The target is a ThiS family protein from Syntrophorhabdus sp. PtaU1.Bin050, and the sequence used may be a single domain of it: MQIKIRPNIEVPEIPQAIELDEGACLRDALLVVTPQLVDAKTGKYRDDPDIWEVTLNGISIYALPKGLETRMKEGDAIGMELILISGG

The binder is a nanobody, a single antibody domain that reaches its target mainly through three loops, CDR1, CDR2 and CDR3. The starting design is: QVQLVESGGGLVQAGGSLRLSCAASGFTSDDRITYWYRQAPGKEREWVAAINSITGVTRYADSVKGRFTISRDNAKNTVYLQMNSLKPEDTAVYYCNVLELISSDKAQRYWGQGTQVTVSA

A model of the two together, with the target as the first chain:
Amino acid sequence: MQIKIRPNIEVPEIPQAIELDEGACLRDALLVVTPQLVDAKTGKYRDDPDIWEVTLNGISIYALPKGLETRMKEGDAIGMELILISGG
Amino acid sequence: QVQLVESGGGLVQAGGSLRLSCAASGFTSDDRITYWYRQAPGKEREWVAAINSITGVTRYADSVKGRFTISRDNAKNTVYLQMNSLKPEDTAVYYCNVLELISSDKAQRYWGQGTQVTVSA
Repeated sequence: MQIKIRPNIEVPEIPQAIELDEGACLRDALLVVTPQLVDAKTGKYRDDPDIWEVTLNGISIYALPKGLETRMKEGDAIGMELILISGG
Repeated sequence: QVQLVESGGGLVQAGGSLRLSCAASGFTSDDRITYWYRQAPGKEREWVAAINSITGVTRYADSVKGRFTISRDNAKNTVYLQMNSLKPEDTAVYYCNVLELISSDKAQRYWGQGTQVTVSA
């Protein structure tokens, strides 16, 4: 399934879209796009993800009922905000 | 051409201090975010601190809050990392990384070659 990636600023290391296997969760997507936000060994969101703020379909990951275990579906959009540029 | 030159690494005893420098040249935009990363042998590279060169906004990884301070001197095109109360687990190669904001929606990233920090017990 295709997942859209929508950063607030385009950088070479972040793709515009990714392909995930059926049944993948948000954690799986973030491990592909921004592995620094997710501990590869435990699959948990890191305590200091201060570089990028993440949303799923406009909803903050901290507001999702299942958090990083939220199941992905075709055409979902992961929003990413580089917070150090938002103050401008 | 863009260049990033780290300096200030070395050997220090636990509890000591070091100040790292990242001297930048060749950029066409002053609108930049500078990051410090570190990588210990056999481990993944990890983020340490960041500063926006224009706004002065800073962020720190939890593991270094209260011990490390990132700062800038825009006149010298240099970003500093003051590292206090150093621990053996701070031993790593420290990398400067710059995100140059080219336009309102595009950026380019550059890496330095790194400077070794070794903290002995």

Residues are numbered straight along each chain as shown, not by an antibody scheme. Every structure and every binding outcome described here is computed; none has been measured. The starting design has no settled position on the target in the model, so its contacts cannot be listed residue by residue. It serves as the first parent, the design against which the next is compared.

**Design 1: Y35F and N52K**

Y35F removes a hydroxyl from an aromatic side chain in CDR1. N52K replaces a small polar side chain in CDR2 with a long, positively charged one. Neither parent residue has a dependable contact to report. The predicted effect of the pair on binding is detrimental, and the parent stays. The new side chains have no reliable placement either, so the contacts cannot say which change hurts.

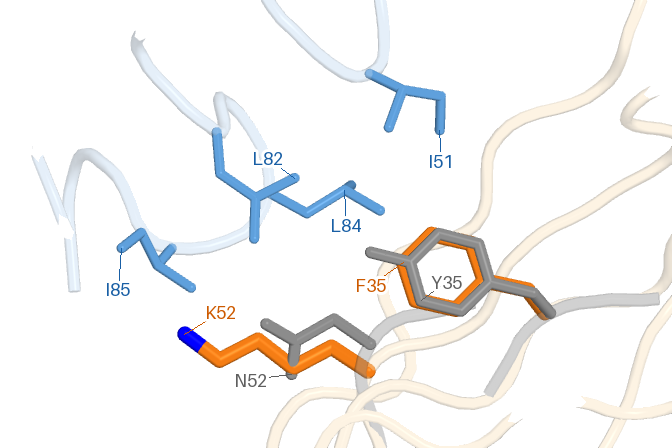
Close-up of Y35F and N52K, with the old side chains in gray, the new ones in orange and the target's Ile51, Leu82, Leu84 and Ile85 in blue. Here and below, any dashes link polar atoms that lie close in one sampled model; some don't hold up in repeat predictions, and the text doesn't count them.

**Design 2: R59Y and K106P**

Both changes remove a positive charge: Arg59 in CDR2 becomes an aromatic Tyr, and Lys106 in CDR3 becomes a rigid Pro. The parent's contacts at both positions are unresolved. The modelled interaction between the target and this variant suffers, so neither change is kept. Losing two positive charges could matter beside a target with several acidic residues, but no trustworthy contact confirms it.

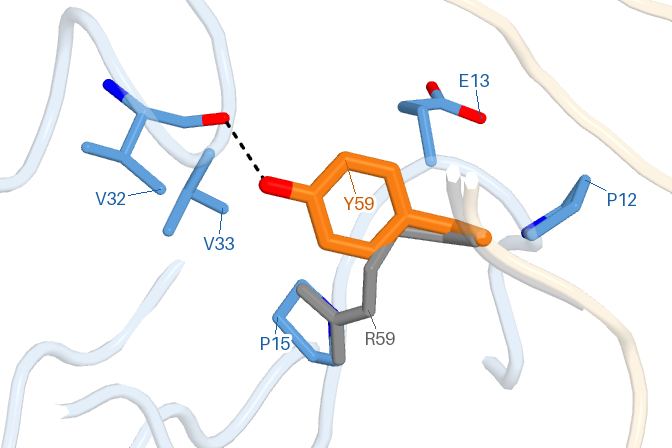
Close-up of R59Y near the target's Pro12, Glu13, Pro15, Val32 and Val33, with the old binder laid onto the new pose.

**Design 3: R59G and D105V**

R59G strips the side chain from the CDR2 position, while D105V turns an acidic CDR3 residue into a greasy one. What Arg59 and Asp105 touch in the parent remains unclear. When the two changes are modelled together, the complex with the target is destabilized, and the parent carries on. The variant's contacts are equally uncertain, leaving the result unexplained.

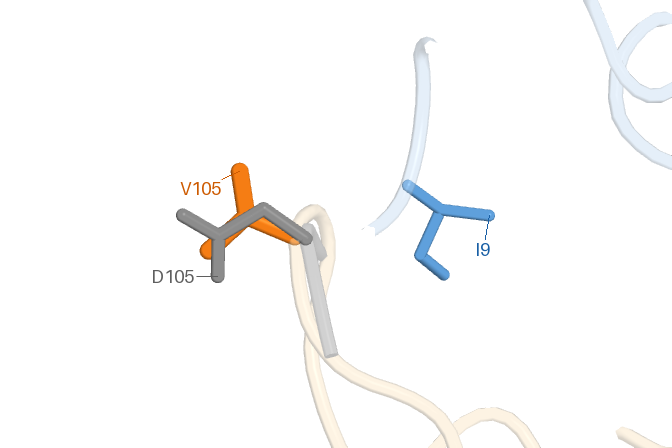
Close-up of D105V near the target's Ile9.

**Design 4: L101I, S103D and A107S**

All three changes lie in CDR3. L101I keeps a greasy side chain but changes its shape, S103D adds a negative charge, and A107S adds a hydroxyl. None of the parent residues has a firmly placed contact. With the three in place, the target is predicted to be engaged worse than by the parent, which is retained. No contact singles out one of them as the cause.

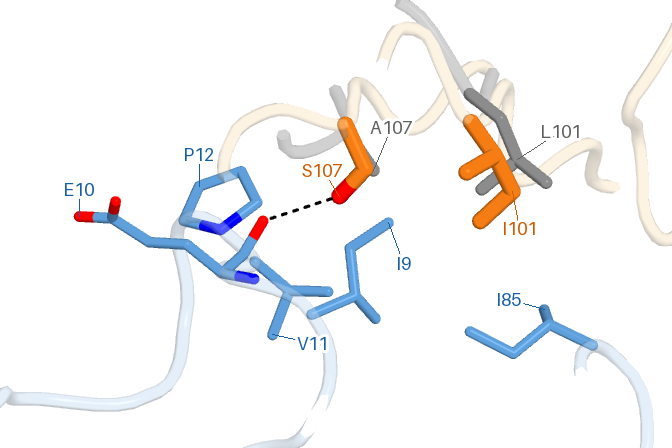
Close-up of L101I and A107S near the target's Ile9, Glu10, Val11, Pro12 and Ile85.

**Design 5: Y35W, N52R and A107P**

Here CDR1 gains a larger aromatic at position 35, CDR2 gains a positive charge at 52, and CDR3 gains a rigid Pro at 107. The parent's contacts at these sites are still undefined. The combined effect on binding is predicted to be detrimental, and all three changes are dropped. The model gives no dependable new contacts from which to draw a reason.

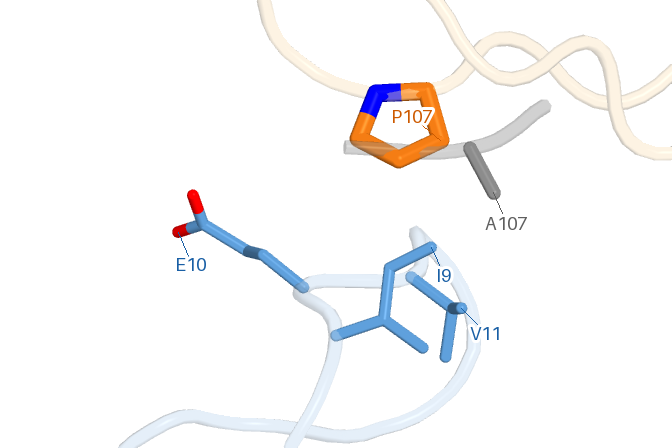
Close-up of A107P near the target's Ile9, Glu10 and Val11.

**Design 6: R59K and L99F**

R59K keeps the positive charge in CDR2 but changes the group that carries it. L99F puts an aromatic ring in place of a smaller greasy side chain in CDR3. Neither original residue has a resolved partner on the target. The interaction is predicted to suffer, and the parent is unchanged. Retaining the charge at 59 is not enough to rescue this pair, though Phe99 may be the source of the loss.

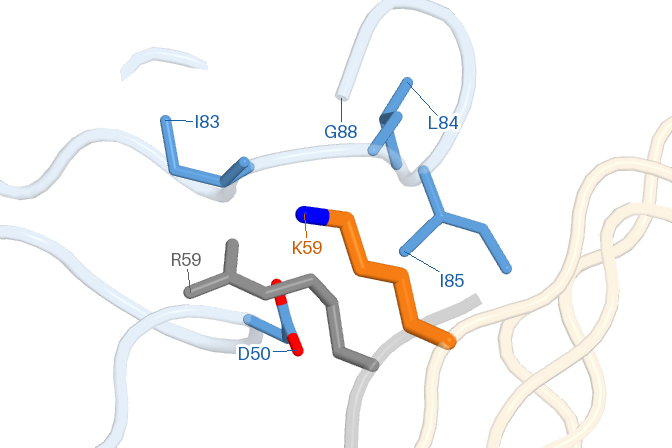
Close-up of R59K near the target's Asp50, Ile83, Leu84, Ile85 and Gly88.

**Design 7: A50M, L101W and R109K**

A50M enlarges a small CDR2 residue, L101W places a bulky aromatic in CDR3, and R109K exchanges one positively charged CDR3 side chain for another. The parent offers no reliable contacts for comparison. Modelled together, these changes destabilize the complex, so none is carried forward. The added bulk may be hard to accommodate, but the uncertain placement leaves that open.

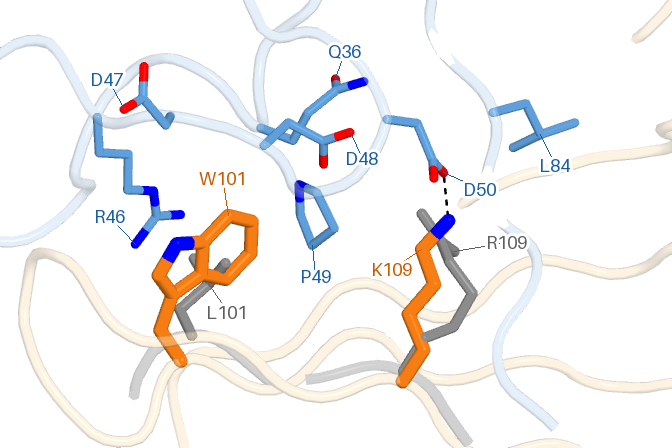
Close-up of L101W and R109K near the target's Gln36, Arg46, Asp47, Asp48, Pro49, Asp50 and Leu84, with the old binder laid onto the new pose.

**Design 8: R59V and A107N**

R59V replaces a charged CDR2 side chain with a short greasy one, and A107N introduces a larger polar residue in CDR3. The parent's interactions at both sites are unknown. With this pair in place, the target is predicted to be engaged less well than by the parent, which remains the reference. Again, the contacts are too uncertain to explain the loss.

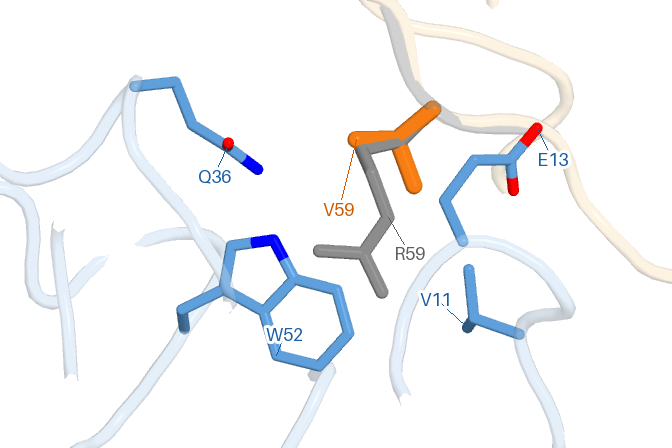
Close-up of R59V near the target's Val11, Glu13, Gln36 and Trp52, with the old binder laid onto the new pose.

**Design 9: V57N, D105T and R109F**

V57N makes a CDR2 residue polar. In CDR3, D105T removes a negative charge and R109F swaps a positive charge for an aromatic ring. None of the three parent residues has a defined contact. Their combined effect on binding is predicted to be favorable, and all three enter the new parent.

The binder now has a readable pose. Asn57 lies lightly against the target's Ile85, Ser86, Gly87 and Gly88, the backbone of Thr105 hydrogen-bonds to the backbone of Glu10, and Phe109 rests on Val11, Ile51 and Leu82. A greasy ring probably suits that last patch better than a charged side chain, although the gain belongs to the trio.

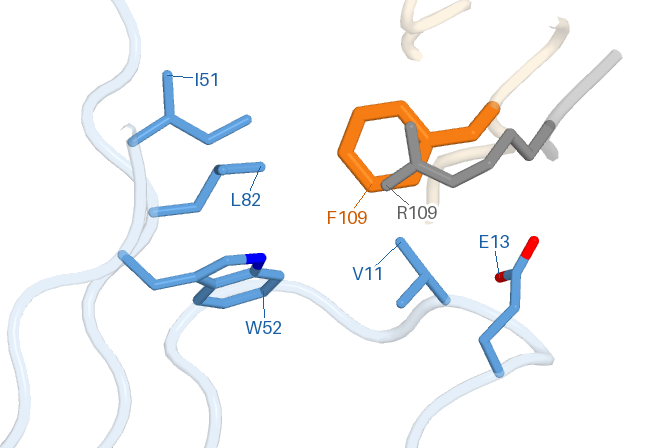
Close-up of R109F near the target's Val11, Glu13, Ile51, Trp52 and Leu82.

**Design 10: I33V, A50G and T58N**

In the parent, Ile33 of CDR1 packs against the target's Leu84, while Ala50 and Thr58 of CDR2 make slight contact with Ile85. The changes shorten the first, trim the second to Gly and make the third more polar. The interaction with the target is predicted to suffer greatly, and the parent is kept. The defined pose is lost. Reduced greasy contact is a plausible contributor, but the three effects cannot be separated.

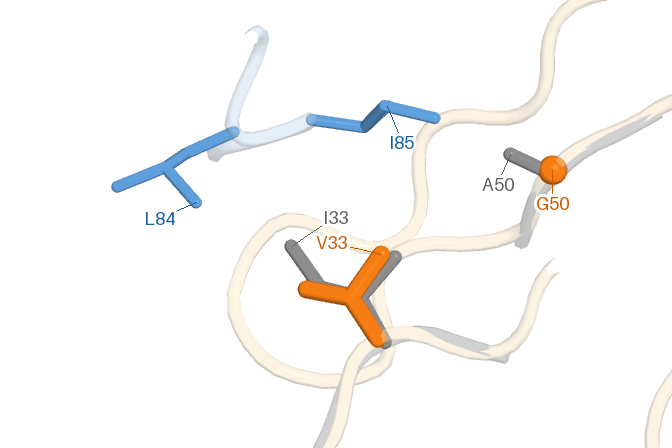
Close-up of I33V and A50G near the target's Leu84 and Ile85, with the variant laid onto the earlier design's pose.

**Design 11: A50W and N57Y**

Both changes put large aromatics into CDR2. In the parent, Ala50 grazes Ile85 and Asn57 lies lightly along Ile85 to Gly88. When the pair is modelled, the complex is strongly destabilized, so Ala50 and Asn57 stay. No dependable contacts survive at either position. The likely problem is too much bulk where the parent's side chains are small.

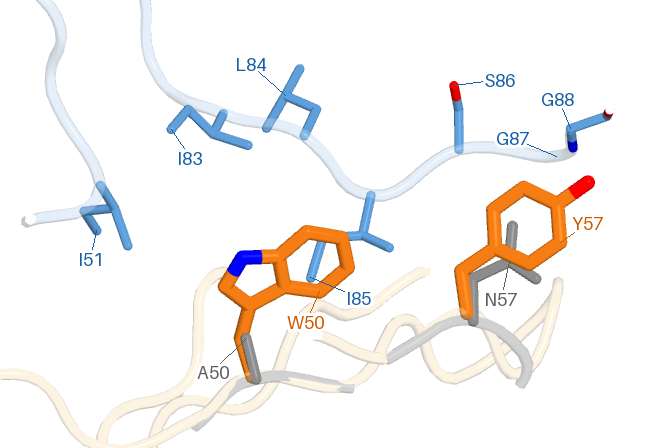
Close-up of A50W and N57Y near the target's Ile51, Ile83, Leu84, Ile85, Ser86, Gly87 and Gly88, with the variant laid onto the earlier design's pose.

**Design 12: N52L and S103V**

The side chain of Asn52 in CDR2 hydrogen-bonds to the backbone of the target's Ile85, and Ser103 in CDR3 lightly meets Ile9. Both become greasy here. With these changes, the target is predicted to be engaged far worse than by the parent, which again stands. The pose is no longer defined. Leu52 cannot replace the lost side-chain hydrogen bond, a likely part of the damage, though S103V may add to it.

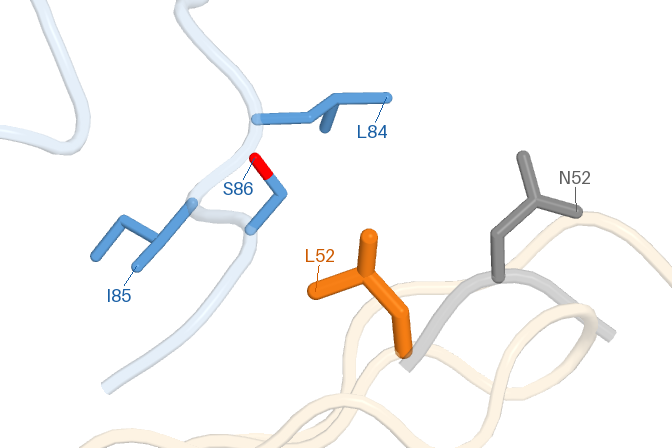
Close-up of N52L near the target's Leu84, Ile85 and Ser86.

**Design 13: R59Y, L99A and K106V**

In the parent, Arg59 of CDR2 packs along Ile83. In CDR3, Leu99 packs on Leu82 and Lys106 lies close to Ile9 and Glu10. The changes bring in an aromatic, a much smaller residue and a greasy one. Their joint effect on binding is predicted to be severely detrimental, and none is kept. The contacts dissolve into an uncertain pose. Cutting Leu99 back to Ala probably sacrifices greasy contact, but its share of the loss is unknown.

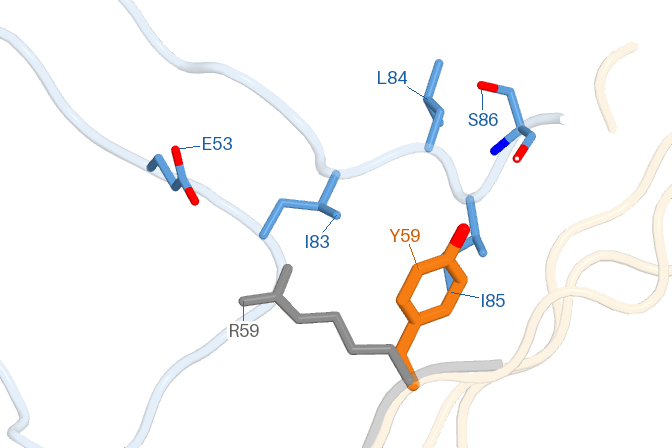
Close-up of R59Y near the target's Glu53, Ile83, Leu84, Ile85 and Ser86, with the variant laid onto the earlier design's pose.

**Design 14: A107G and Q108F**

Ala107 in CDR3 packs on the target's Ile9 and forms a backbone-to-backbone hydrogen bond with Glu10. Its neighbor Gln108 has no steady contact. The first change removes a methyl group; the second adds an aromatic ring. The modelled interaction benefits, and both changes join the parent.

Gly107 keeps the backbone hydrogen bond but gives up the packing on Ile9. Phe108 now rests on Pro12, while unchanged Leu101 packs on Ile9 and Phe109 reaches Trp52. The added greasy contact offers a likely reason, without showing how much each change contributes.

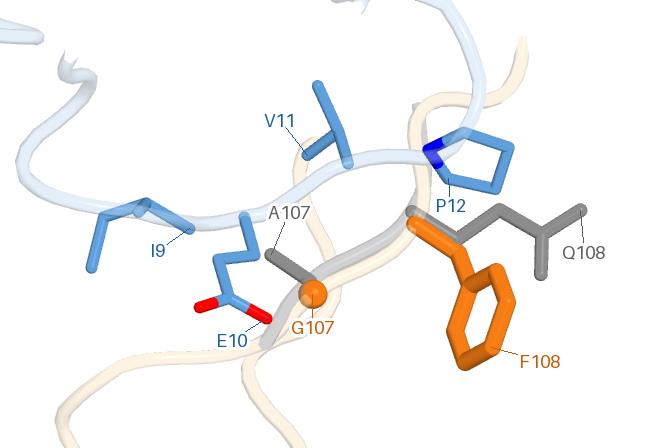
Close-up of A107G and Q108F near the target's Ile9, Glu10, Val11 and Pro12.

**Design 15: Y35F and L101M**

Tyr35 in CDR1 packs on Ile51, and its side chain hydrogen-bonds to the backbone of Ile83. Leu101 in CDR3 packs on Ile9. When both changes are modelled, the complex is strongly stabilized, and both are carried forward.

Phe35 loses the hydrogen bond but packs on Ile51, Leu82 and Ile83; Met101 spans Ile9 and Ile85. Elsewhere, Trp47 gains packing on Ile83, Leu99 gains Ile9, and Arg59 forms a salt bridge with Glu53, while Asn52 and Arg59 lose their packing on Ile85. The broader greasy contact probably outweighs the lost hydrogen bond, but the pair shares the credit.

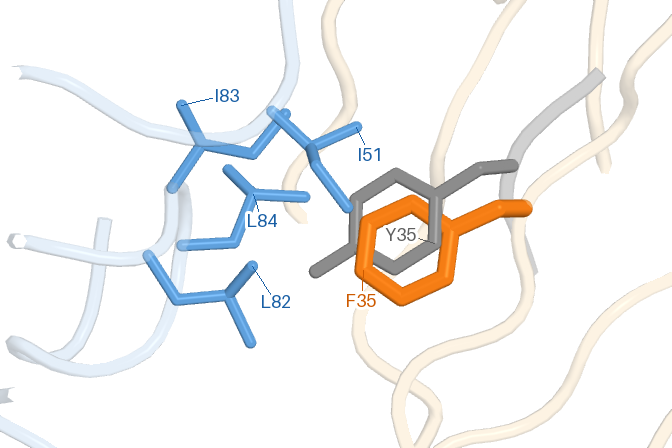
Close-up of Y35F near the target's Ile51, Leu82, Ile83 and Leu84.

**Design 16: F35Y and F109R**

This design returns Tyr to position 35 and Arg to position 109. In the parent, Phe35 packs on Ile51, Leu82 and Ile83, while Phe109 covers Val11, Glu13, Trp52 and Leu82. With both changes in place, the target is predicted to be engaged far worse than by the parent, so both Phe residues remain.

Tyr35 keeps only Ile51. Arg109 gains a salt bridge with Glu13 but loses the greasy contacts. Ile33 also loses Ile85, Trp47 loses Ile83, and the Arg59 salt bridge with Glu53 disappears. One new charge pair apparently does not repay the lost packing.

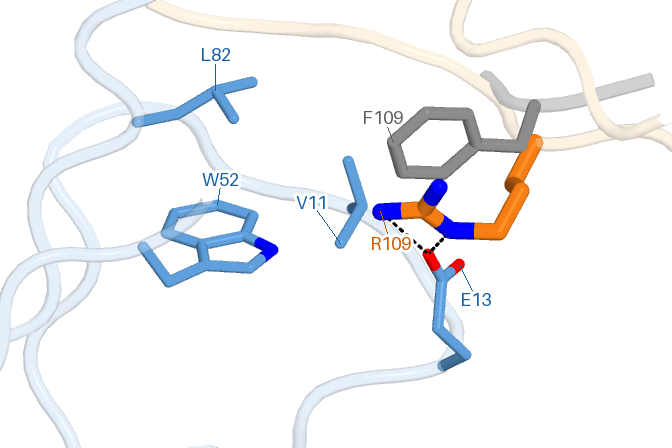
Close-up of F109R near the target's Val11, Glu13, Trp52 and Leu82.

**Design 17: N52M, T58L and G107V**

Asn52 now hydrogen-bonds through its side chain to the backbone of Leu84. Thr58, also in CDR2, lightly touches the same residue, and Gly107 in CDR3 pairs backbone to backbone with Glu10. All three become larger and greasier. The effect on binding is predicted to be strongly detrimental, and the parent is kept. No defined contacts remain at these positions. Met52 cannot reproduce Asn52's side-chain hydrogen bond, a likely contributor, but the other changes may also disrupt the fit.

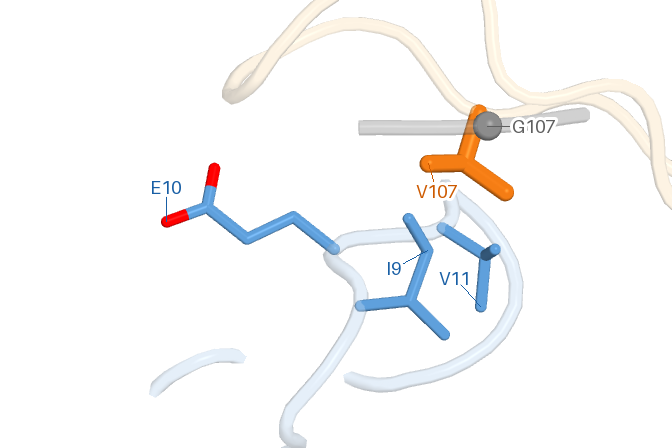
Close-up of G107V near the target's Ile9, Glu10 and Val11, with the variant laid onto the earlier design's pose.

**What this target wants from a binder**

The best design overall is the one carrying Y35F, V57N, L101M, D105T, A107G, Q108F and R109F. It is predicted to bind far better than the starting design, with moderate confidence in its interface: QVQLVESGGGLVQAGGSLRLSCAASGFTSDDRITFWYRQAPGKEREWVAAINSITGNTRYADSVKGRFTISRDNAKNTVYLQMNSLKPEDTAVYYCNVLEMISSTKGFFYWGQGTQVTVSA

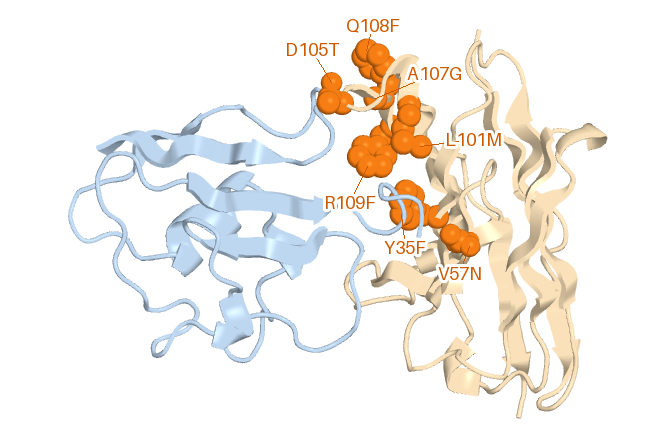
The whole final complex, with the target in pale blue, the binder in pale orange and the side chains that differ from the start as orange spheres.

The predictions favor a greasy binder surface framed by a few well-placed polar contacts. At its center, Phe35 and Phe109 cover the target's Ile51, Leu82 and neighboring residues. Ile33, Trp47, Leu99 and Met101 extend the packing, and Phe108 adds Pro12. Position 109 favors an aromatic over the positive charges tried there. Phe35 is less clear-cut: it appears in both a losing and a winning combination, so its value may depend on the surrounding design.

CDR2 needs more than grease. Asn52 supplies a side-chain hydrogen bond to the target's backbone, and the charged and greasy replacements tried there all accompany losses. Asn57 reaches the backbone of Gly87 and Gly88, while a bulky Tyr there appears in a losing pair. Arg59 is worth keeping for its salt bridge with Glu53 and packing on Ile83; every replacement tried there falls in a losing combination, including Lys.

In CDR3, Thr105 and Gly107 pair with Glu10 through their backbones. Small Gly is the safest choice at 107, since Ser, Pro, Asn and Val all appear in losing designs. The predictions also advise against enlarging Ala50 or trading greasy contact for a lone salt bridge at 109. Because changes were always made in groups, these are preferences to test singly, not settled rules.